Biochemist: The target is a thioesterase domain-containing protein from Actinomycetota.

Target sequence: MAATLIVPPLARDCYPFTHPIRVRFSETDAMGVVHHASYLPWLEEARVALIAHGGHDYAEVHSNGLDLAVVEVNVRYRHAIRFGDAVTIHAGVGEISRTLLQIAYLLDVDGQTAATGVTAHACVNGDGRPLRVPEWLLALGEGTTALHR

Starting minibinder: NLLREAYFIINLAERSSDKDFKELAKKAREKVEKSPKQIELAAKYSEKLKEWAEEVDKKDKESSNELPDEDVKKFYSIFNEFKEEFEKLQ

Here is the predicted structure of the unmutated complex.
């Protein structure tokens, strides 16, 4: 069901990949609490790292004419994240079809779930023409059936 | 909610190299949070794109990295219909 956003599971072992985030002072308010908008660049960073872990440098993927256009984002905030927190993003490919894919995220701080997220992507070329999800990306999703509906 | 769904077609139109679709995306993004009719229209065509993706998924067995021309033509026809309806609301 590529059209309906998945619900990210809270069990960390559902996610095959982890990526550390170092909270920047500029991402926080006067009380040291991270602005909710700062989470989106973190998800992007984790997504790029996940693809690199699968053996594909995203700059090269992009230069070869494939892009993952973000078409939907959902983030659920559970606990504030503060400057100095050690944030680990658990990530994996969720639902995937011939033209759409979802990536699920769980943001962990000291064993607590601070937030969960889902991004939905359409696979397009540099002109915005729709493409099939390539075989290597399908393969990346095969190891994450726990993130499927 | 409709607002979240409304951005699907807008985000894809913005990615197009077609000048008309880029202009459509810019105009629609400016209006979608200010007008319930604009939200409803963009959400309608975003849903049509999701339906298109499901149809491709069901029938596409495997071939080259490119989608069949007929599927790509249908994709763009959804944007052309959105553009026509958007212009009627202006």
């Amino acid at each position: 069901m590529a059209a309906t956003l998945i619900v990210p599971p809270l069990a960390r072992d559902c996610y095959p990949f982890t990526h550390p985030i170092r909270v920047r002072f500029s991402e926080t308010d006067a009380m040291g609490v991270v602005h909710h908008a700062s989470y989106l660049p973190w998800l992007e960073e984790a997504r790029v790292a996940l693809i690199a872990h699968g053996g594909h440098d995203y700059a090269e993927v992009h230069s070869n004419g494939l892009d993952l256009a973000v078409v939907e984002v959902n983030v659920r905030y559970r606990h504030a994240i503060r400057f100095g927190d050690a944030v680990t993003i658990h990530a994996g490919v969720g639902e995937i079809s011939r033209t759409l894919l979802q990536i699920a995220y769980l943001l962990d701080v000291d064993g607590q779930t601070a937030a969960t997220g889902v991004t939905a992507h359409a696979c397009v070329n540099g002109d915005g023409r729709p493409l099939r999800v390539p075989e290597w990306l399908l393969a990346l999703g095969e190891g994450t059936t726990a993130l499927h509906r | 909610n409709l607002l979240r769904e409304a951005y699907f077609i807008i985000n894809l139109a913005e990615r197009s190299s077609d000048k008309d679709f880029k202009e459509l995306a810019k105009k629609a993004r400016e209006k979608v949070e200010k007008s319930p009719k604009q939200i409803e229209l963009a959400a309608k065509y975003s849903e049509k794109l999701k339906e298109w993706a499901e149809e491709v998924d069901k029938k596409d067995k495997e071939s080259s990295n490119e989608l069949p021309d007929e599927d790509v033509k249908k994709f763009y026809s959804i944007f052309n219909e959105f553009k026509e309806e958007f212009e009627k609301l202006q």

Structural biologist: Every structure and outcome here comes from computational prediction rather than measurement.

Biochemist: With the starting design as the template, could S63E strengthen binding?

Structural biologist: No, predicted binding stays level. Binder Ser63, in a loop, has no steady contact. Glutamate puts a negative charge near target Glu135, while binder Asp57 gains hydrogen bonds and Arg4 loses a salt bridge. These shifts may cancel, and the template stays.

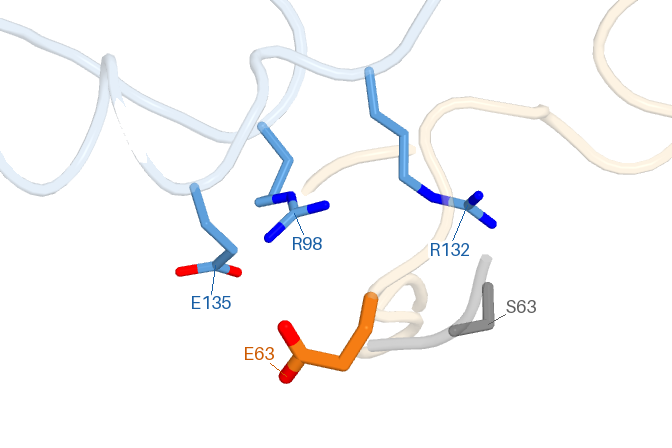
S63E near target Arg98, Arg132 and Glu135, with the old side chain gray, the new one orange and target residues blue. Here and below, any dashes link polar atoms that lie close in one sampled model; the text follows the consensus of the predictions, so the two can differ.

Biochemist: How would you characterise the effect of E5N?

Structural biologist: Neutral: predicted binding is about the same. Neither residue at this helix 1 position holds a target contact, so the charge seems dispensable. It is not carried forward.

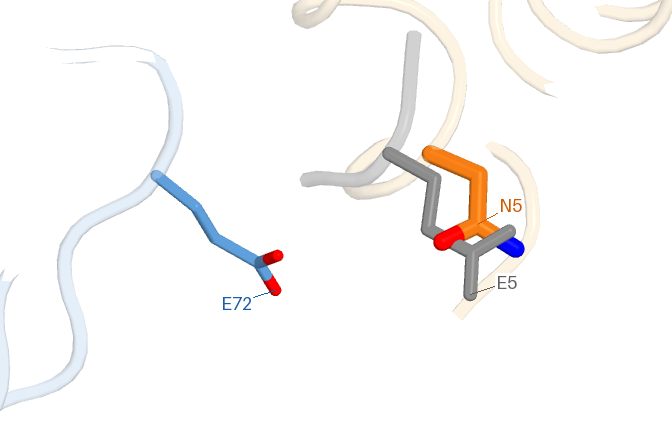
E5N with target Glu72.

Biochemist: Does F75I sacrifice binding strength?

Structural biologist: Yes, predicted strength drops. In helix 4, isoleucine still meets target Pro130 as phenylalanine does, but binder Trp52 and Val72 lose that proline. The aromatic ring probably organises a hydrophobic cluster that the smaller, branched side chain cannot sustain. Phe75 stays.

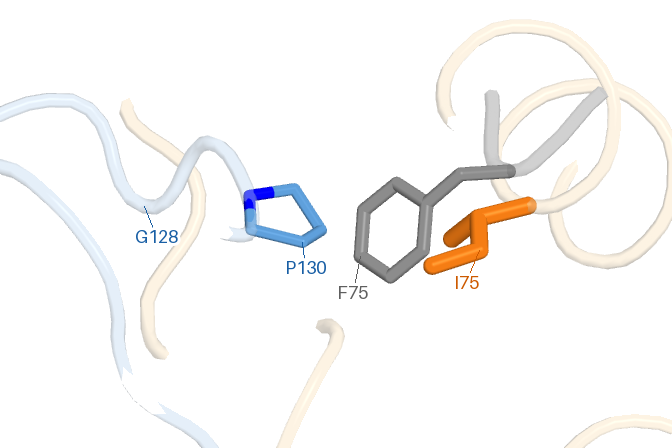
F75I with target Gly128 and Pro130.

Biochemist: Could F8H, K50L, W52H and Y76H together boost affinity?

Structural biologist: No, predicted binding falls sharply, and no reliable complex emerges. In the template, Phe8 of helix 1 lies against target Val71 and Leu100. Lys50 and Trp52 of helix 3 meet target Ala3 and the Thr99/Pro130 patch, respectively, while Tyr76 only grazes the target. Polar histidines plausibly suit these surfaces poorly, but no single substitution can be blamed.

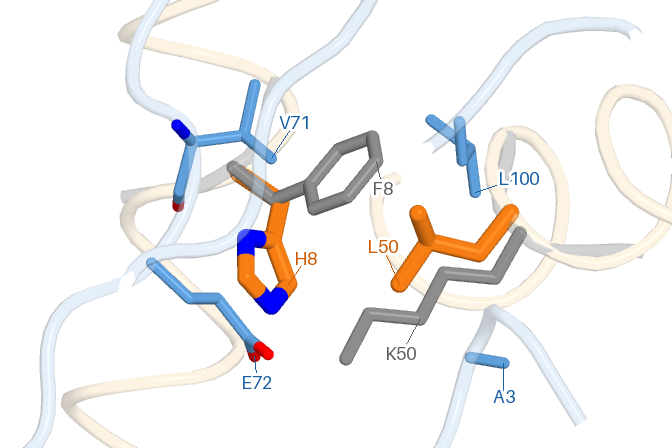
F8H and K50L overlaid on the template's pose, with target Ala3, Val71, Glu72 and Leu100.

Biochemist: What is the effect of Y7S?

Structural biologist: Favourable: predicted binding improves. Tyr7 in helix 1 only brushes target Val71, whereas serine hydrogen bonds to its backbone. A short hydroxyl side chain may fit this strand better than a bulky ring. Binder Asp57 also gains hydrogen bonds to target Ser97 and Thr99, though those appear with S63E and F75I too. This mutant becomes the template.

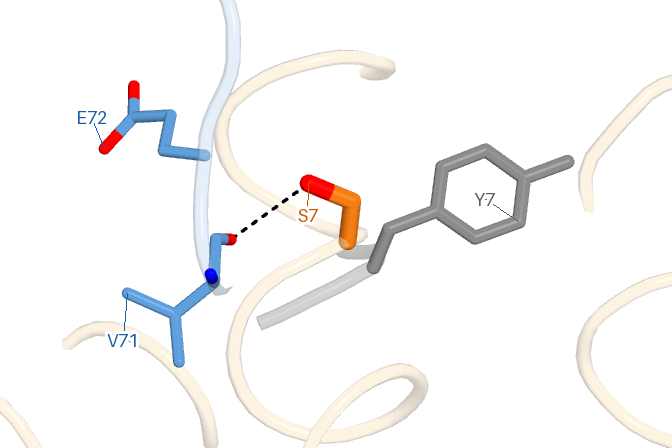
Y7S with target Val71 and Glu72.

Biochemist: Does E54N cost any binding strength?

Structural biologist: No, predicted strength is preserved. Glu54 in helix 3 skims the target's N-terminus; asparagine contacts target Met1 and Ala2 and hydrogen bonds to the Met1 backbone. Chain ends are often mobile, which may make these contacts worth little. The template is unchanged.

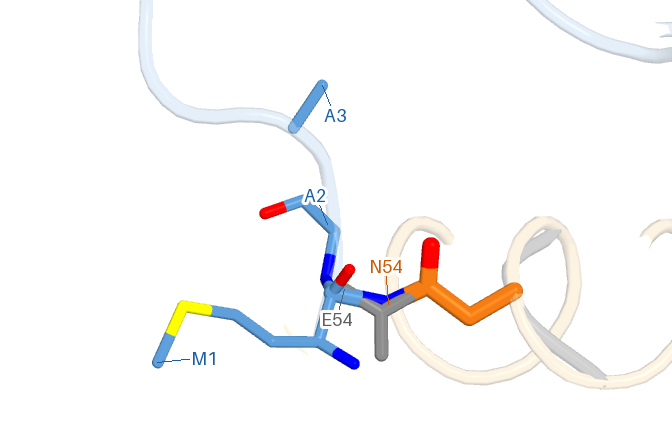
E54N with target Met1, Ala2 and Ala3.

Biochemist: Could E47Q improve binding?

Structural biologist: No, binding likely stays level. Neither the acid nor the amide at this helix 3 position engages the target steadily, so Glu47 remains.

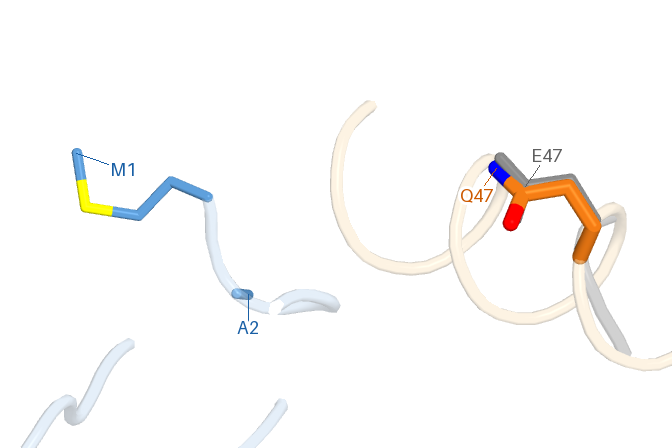
E47Q with target Met1 and Ala2.

Biochemist: Characterise R4H, S7N, F8Y and E51Y in combination.

Structural biologist: Unfavourable: predicted binding suffers. In helix 1, His4 trades arginine's contacts with target Glu72 and Asn74 for a hydrogen bond to the Val73 backbone. Asn7 lacks serine's bond to target Val71, and Tyr8 keeps Val71 but loses Leu100. Position 51 makes no steady contact either way. Helix 1 seems less well seated, though the causes are inseparable. None is kept.

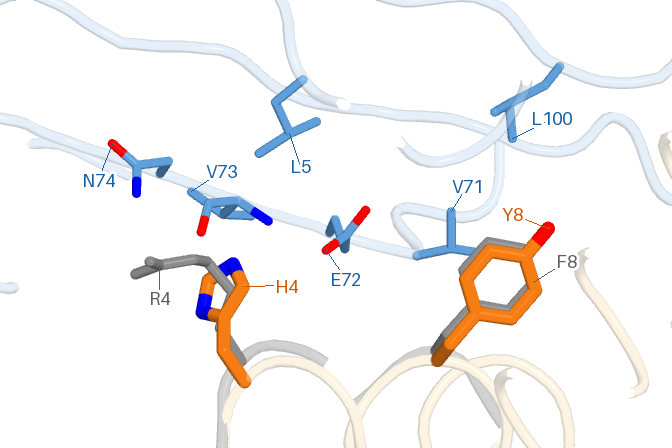
R4H and F8Y with target Leu5, Val71, Glu72, Val73, Asn74 and Leu100.

Biochemist: Do R4T, E47D, A53S and L67E together sacrifice strength?

Structural biologist: Yes, predicted strength collapses, leaving no dependable pose. The template's loop residue Leu67 nestles against target Pro130, Leu131 and Arg132, and its Ala53 against target Leu100. Making these positions charged or polar could be costly, but Arg4, which meets target Glu72 and Asn74, changes too, as does the uninvolved Glu47. The set is dropped.

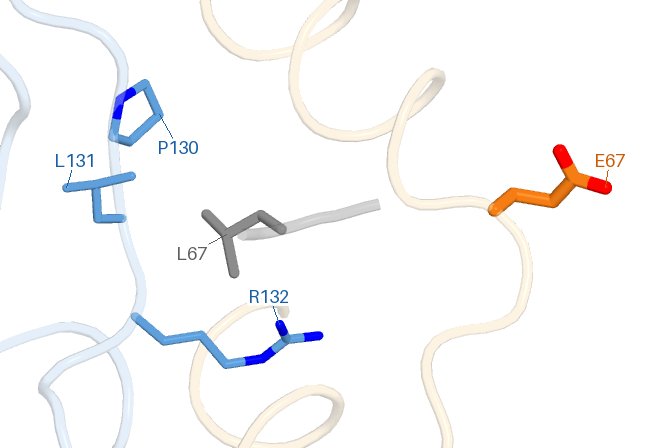
L67E overlaid on the template's pose, with target Pro130, Leu131 and Arg132.

Biochemist: Could S16M, E51W, D60Y and E66N together tighten binding?

Structural biologist: No, predicted binding is far weaker, with no trustworthy placement. In the template's long loop, Asp60 forms a salt bridge with target Arg132, and the Glu66 backbone hydrogen bonds to it. Ser16 and Glu51 make little or no contact. Removing acids beside an arginine is a plausible cause, but is not isolated here.

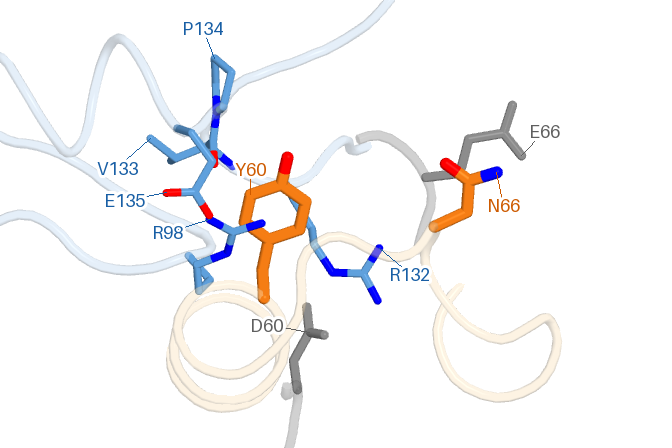
D60Y and E66N overlaid on the template's pose, with target Arg98, Arg132, Val133, Pro134 and Glu135.

Biochemist: What does K50R do?

Structural biologist: It is neutral: predicted binding hardly changes. Lys50 in helix 3 forms a salt bridge with target Glu72; arginine preserves it and also touches target Ala2. Either positive side chain apparently serves, and lysine stays.

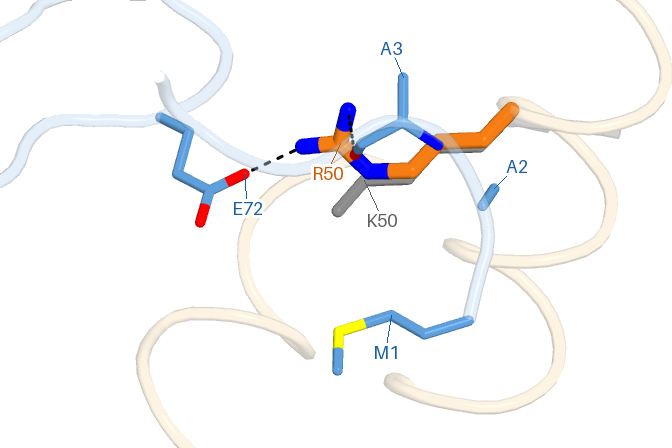
K50R with target Met1, Ala2, Ala3 and Glu72.

Biochemist: Is strength sacrificed with A53L, E62G, E66Q and L67T?

Structural biologist: Yes, predicted binding weakens. Leu53 moves from alanine's partner, target Leu100, to Thr99 and Ala122. In the loop, Gly62 keeps a backbone bond to target Arg98 but loses contact with Arg132, and Gln66 loses its bond to Arg132. Thr67 exchanges leucine's broad packing for a hydrogen bond to the target's Pro130 backbone. Binder Ser7 and Asn11 also release the target's Val71 backbone, suggesting a shifted pose. None is retained.

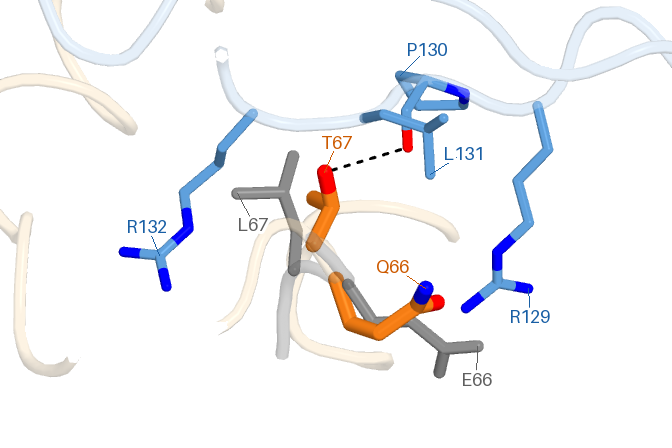
L67T and E66Q with target Arg129, Pro130, Leu131 and Arg132.

Biochemist: Could E47A raise affinity?

Structural biologist: No, affinity likely stays level. Position 47 again has no steady contact, and binder Glu62 loses its backbone bond to target Arg98 without evident cost. As with glutamine, the template stands.

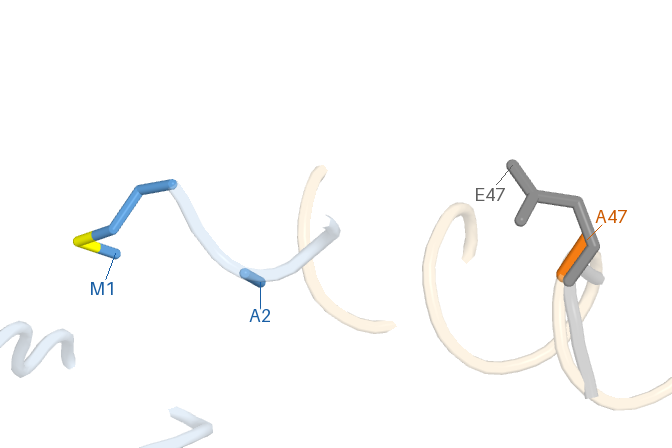
E47A with target Met1 and Ala2.

Biochemist: How would you characterise R15L?

Structural biologist: Unfavourable: predicted binding declines. Arg15 in helix 1 both rests on target Ala69 and forms a salt bridge with Asp67. Leucine keeps only the nonpolar contact, and binder Asn11 loses its hold on target Val71. The charge pair probably helps position the helix, so Arg15 stays.

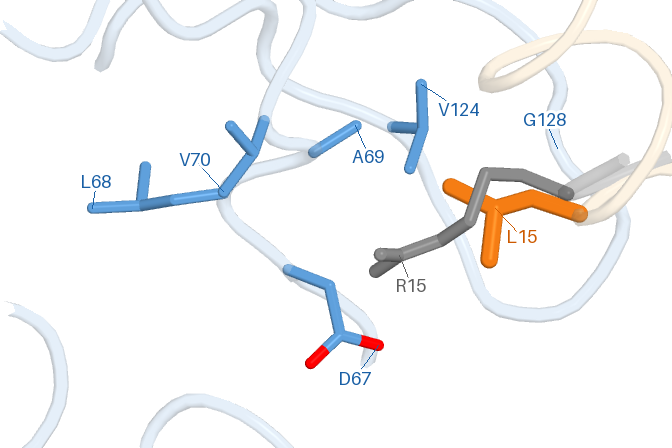
R15L with target Asp67, Leu68, Ala69, Val70, Val124 and Gly128.

Biochemist: Do S17N, E51K, S63Y and E66D together cost strength?

Structural biologist: Yes, predicted strength falls. Loop residue Asn17 keeps serine's bonds to target Asp127 and adds one to the Gly126 backbone, but Asp66 loses the backbone bond to target Arg132. Lys51 and Tyr63 have no steady contacts. The lost bond may matter, though the contacts do not settle the cause. The template remains.

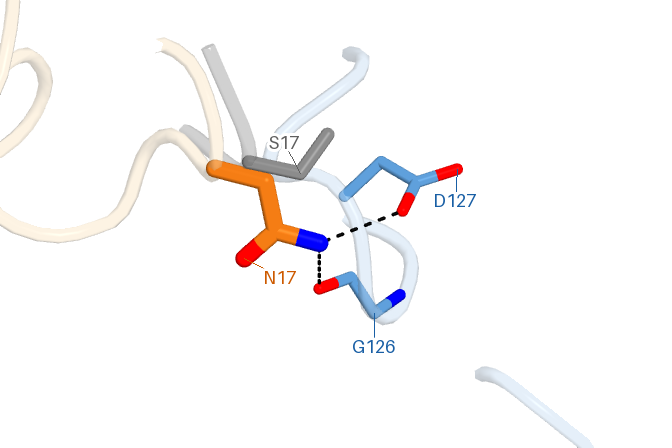
S17N with target Gly126 and Asp127.

Biochemist: Could V72A boost binding?

Structural biologist: No, predicted binding drops drastically, and the complex has no credible pose. Binder Val72 in helix 4 leans on target Arg129, next to Pro130. Losing two methyl groups may leave a cavity or unsettle the binder's own packing, although that contact alone hardly explains so large a loss. Valine stays.

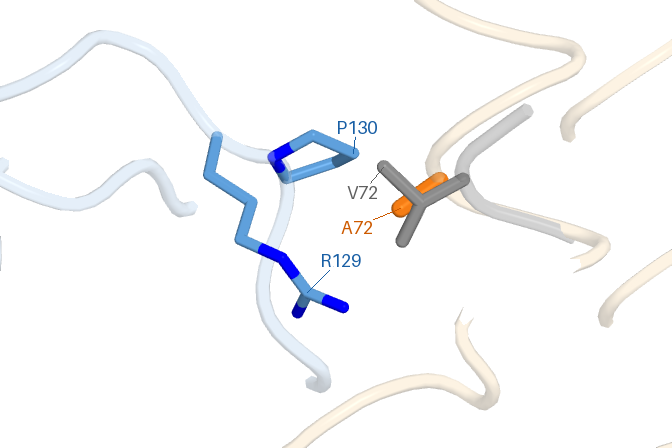
V72A overlaid on the template's pose, with target Arg129 and Pro130.

Biochemist: What is the combined effect of N1S, K37A, S64G and N65M?

Structural biologist: Favourable: predicted binding improves. Binder positions 1 and 37 have no steady contacts before or after. In the loop, Gly64 gives up serine's side-chain bond to target Arg132 but keeps the backbone bond. Met65 retains asparagine's backbone pairing with Arg132 and adds contact with target Leu66, while binder Asp60 gains a salt bridge and backbone bond with target Arg98. Glycine's flexibility and methionine's nonpolar reach may seat the loop better, but no substitution earns individual credit. All four enter the template.

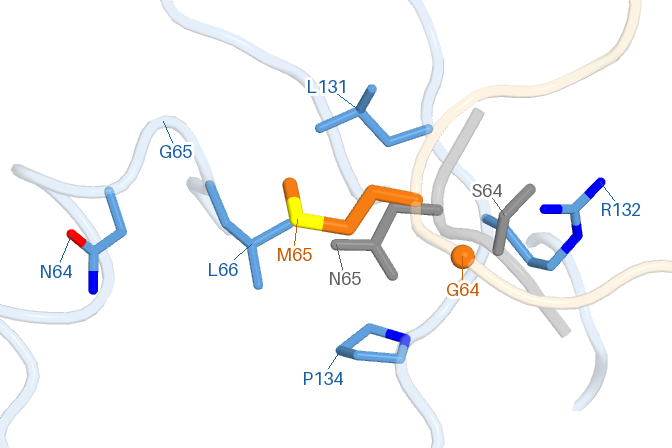
N65M and S64G with target Asn64, Gly65, Leu66, Leu131, Arg132 and Pro134.

Biochemist: Does L12F sacrifice strength?

Structural biologist: Yes, predicted strength is reduced. Leu12 in helix 1 sits against target Val71, and phenylalanine reaches Ala122 as well. However, binder Asp57 loses its hydrogen bonds to target Ser97 and Thr99. The larger ring may nudge the binder out of register, so leucine stays.

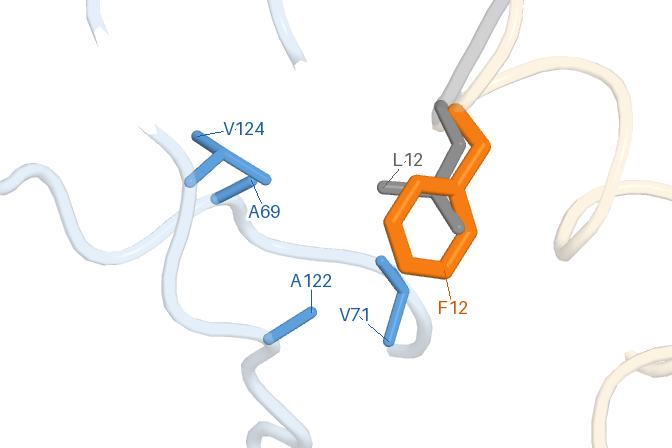
L12F with target Ala69, Val71, Ala122 and Val124.

Biochemist: Could N11L, S17K, D60E and F75I together improve affinity?

Structural biologist: No, predicted affinity falls steeply, with no convincing complex. In the template, Asn11 hydrogen bonds to the target's Val71 backbone, which a leucine side chain cannot do. Ser17 bonds to target Asp127, Asp60 pairs with target Arg98 and Arg132, and Phe75 covers target Pro130. F75I is already unfavourable alone, but each substitution's share is unknown. None is adopted.

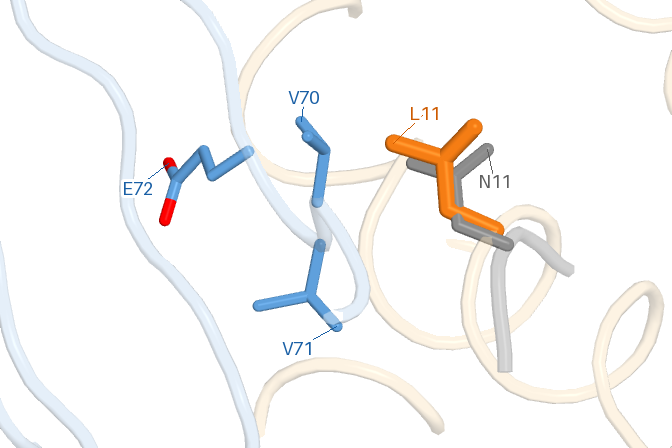
N11L overlaid on the template's pose, with target Val70, Val71 and Glu72.

Biochemist: Which design comes out best overall?

Structural biologist: The one carrying N1S, Y7S, K37A, S64G and N65M. Its modelled interface is confident, and it is predicted to bind far better than the starting design.

Final sequence: SLLREASFIINLAERSSDKDFKELAKKAREKVEKSPAQIELAAKYSEKLKEWAEEVDKKDKESGMELPDEDVKKFYSIFNEFKEEFEKLQ

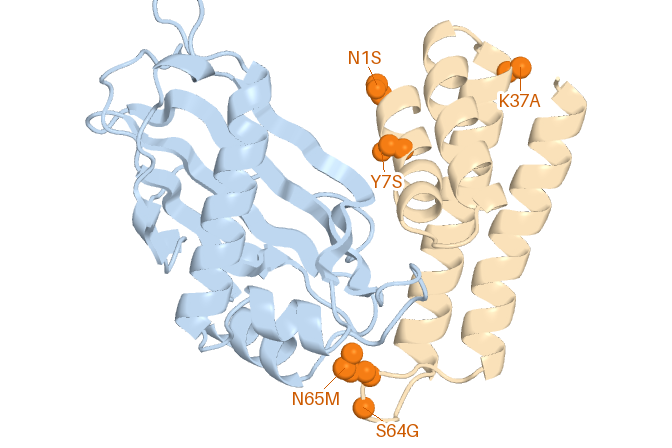
The whole final complex, with the target pale blue, the binder pale orange and side chains that differ from the start as orange spheres.

Biochemist: What does this target want from a binder?

Structural biologist: Along the target's Val71 strand, the predictions favour a close-fitting helix, with nonpolar Phe8 and Leu12, and Asn11 bonding to the backbone. Serine is preferred to tyrosine at binder position 7, although its own hydrogen bond is not evident in the final model. Positive side chains flank this patch: binder Arg15 pairs with target Asp67, and Arg4 and Lys50 with target Glu72.

Around target Pro130, they favour a hydrophobic cluster of binder Trp52, Leu67, Val72 and Phe75. Nearby, binder Asp57 hydrogen bonds to target Ser97 and Thr99, and Asp60 pairs with target Arg98 and Arg132. The binder's loop grips Arg132 through backbone bonds, with Met65 against target Leu66, while binder Ser17 holds target Asp127. Many of these preferences rest on modelled contacts and grouped substitutions.

The clearest predicted things to avoid are shrinking binder Val72, replacing the Phe75 ring with isoleucine, removing the Arg15 charge and enlarging Leu12. Substitutions at binder positions 5 and 47, or extra contacts with the target's N-terminus, offer little predicted gain.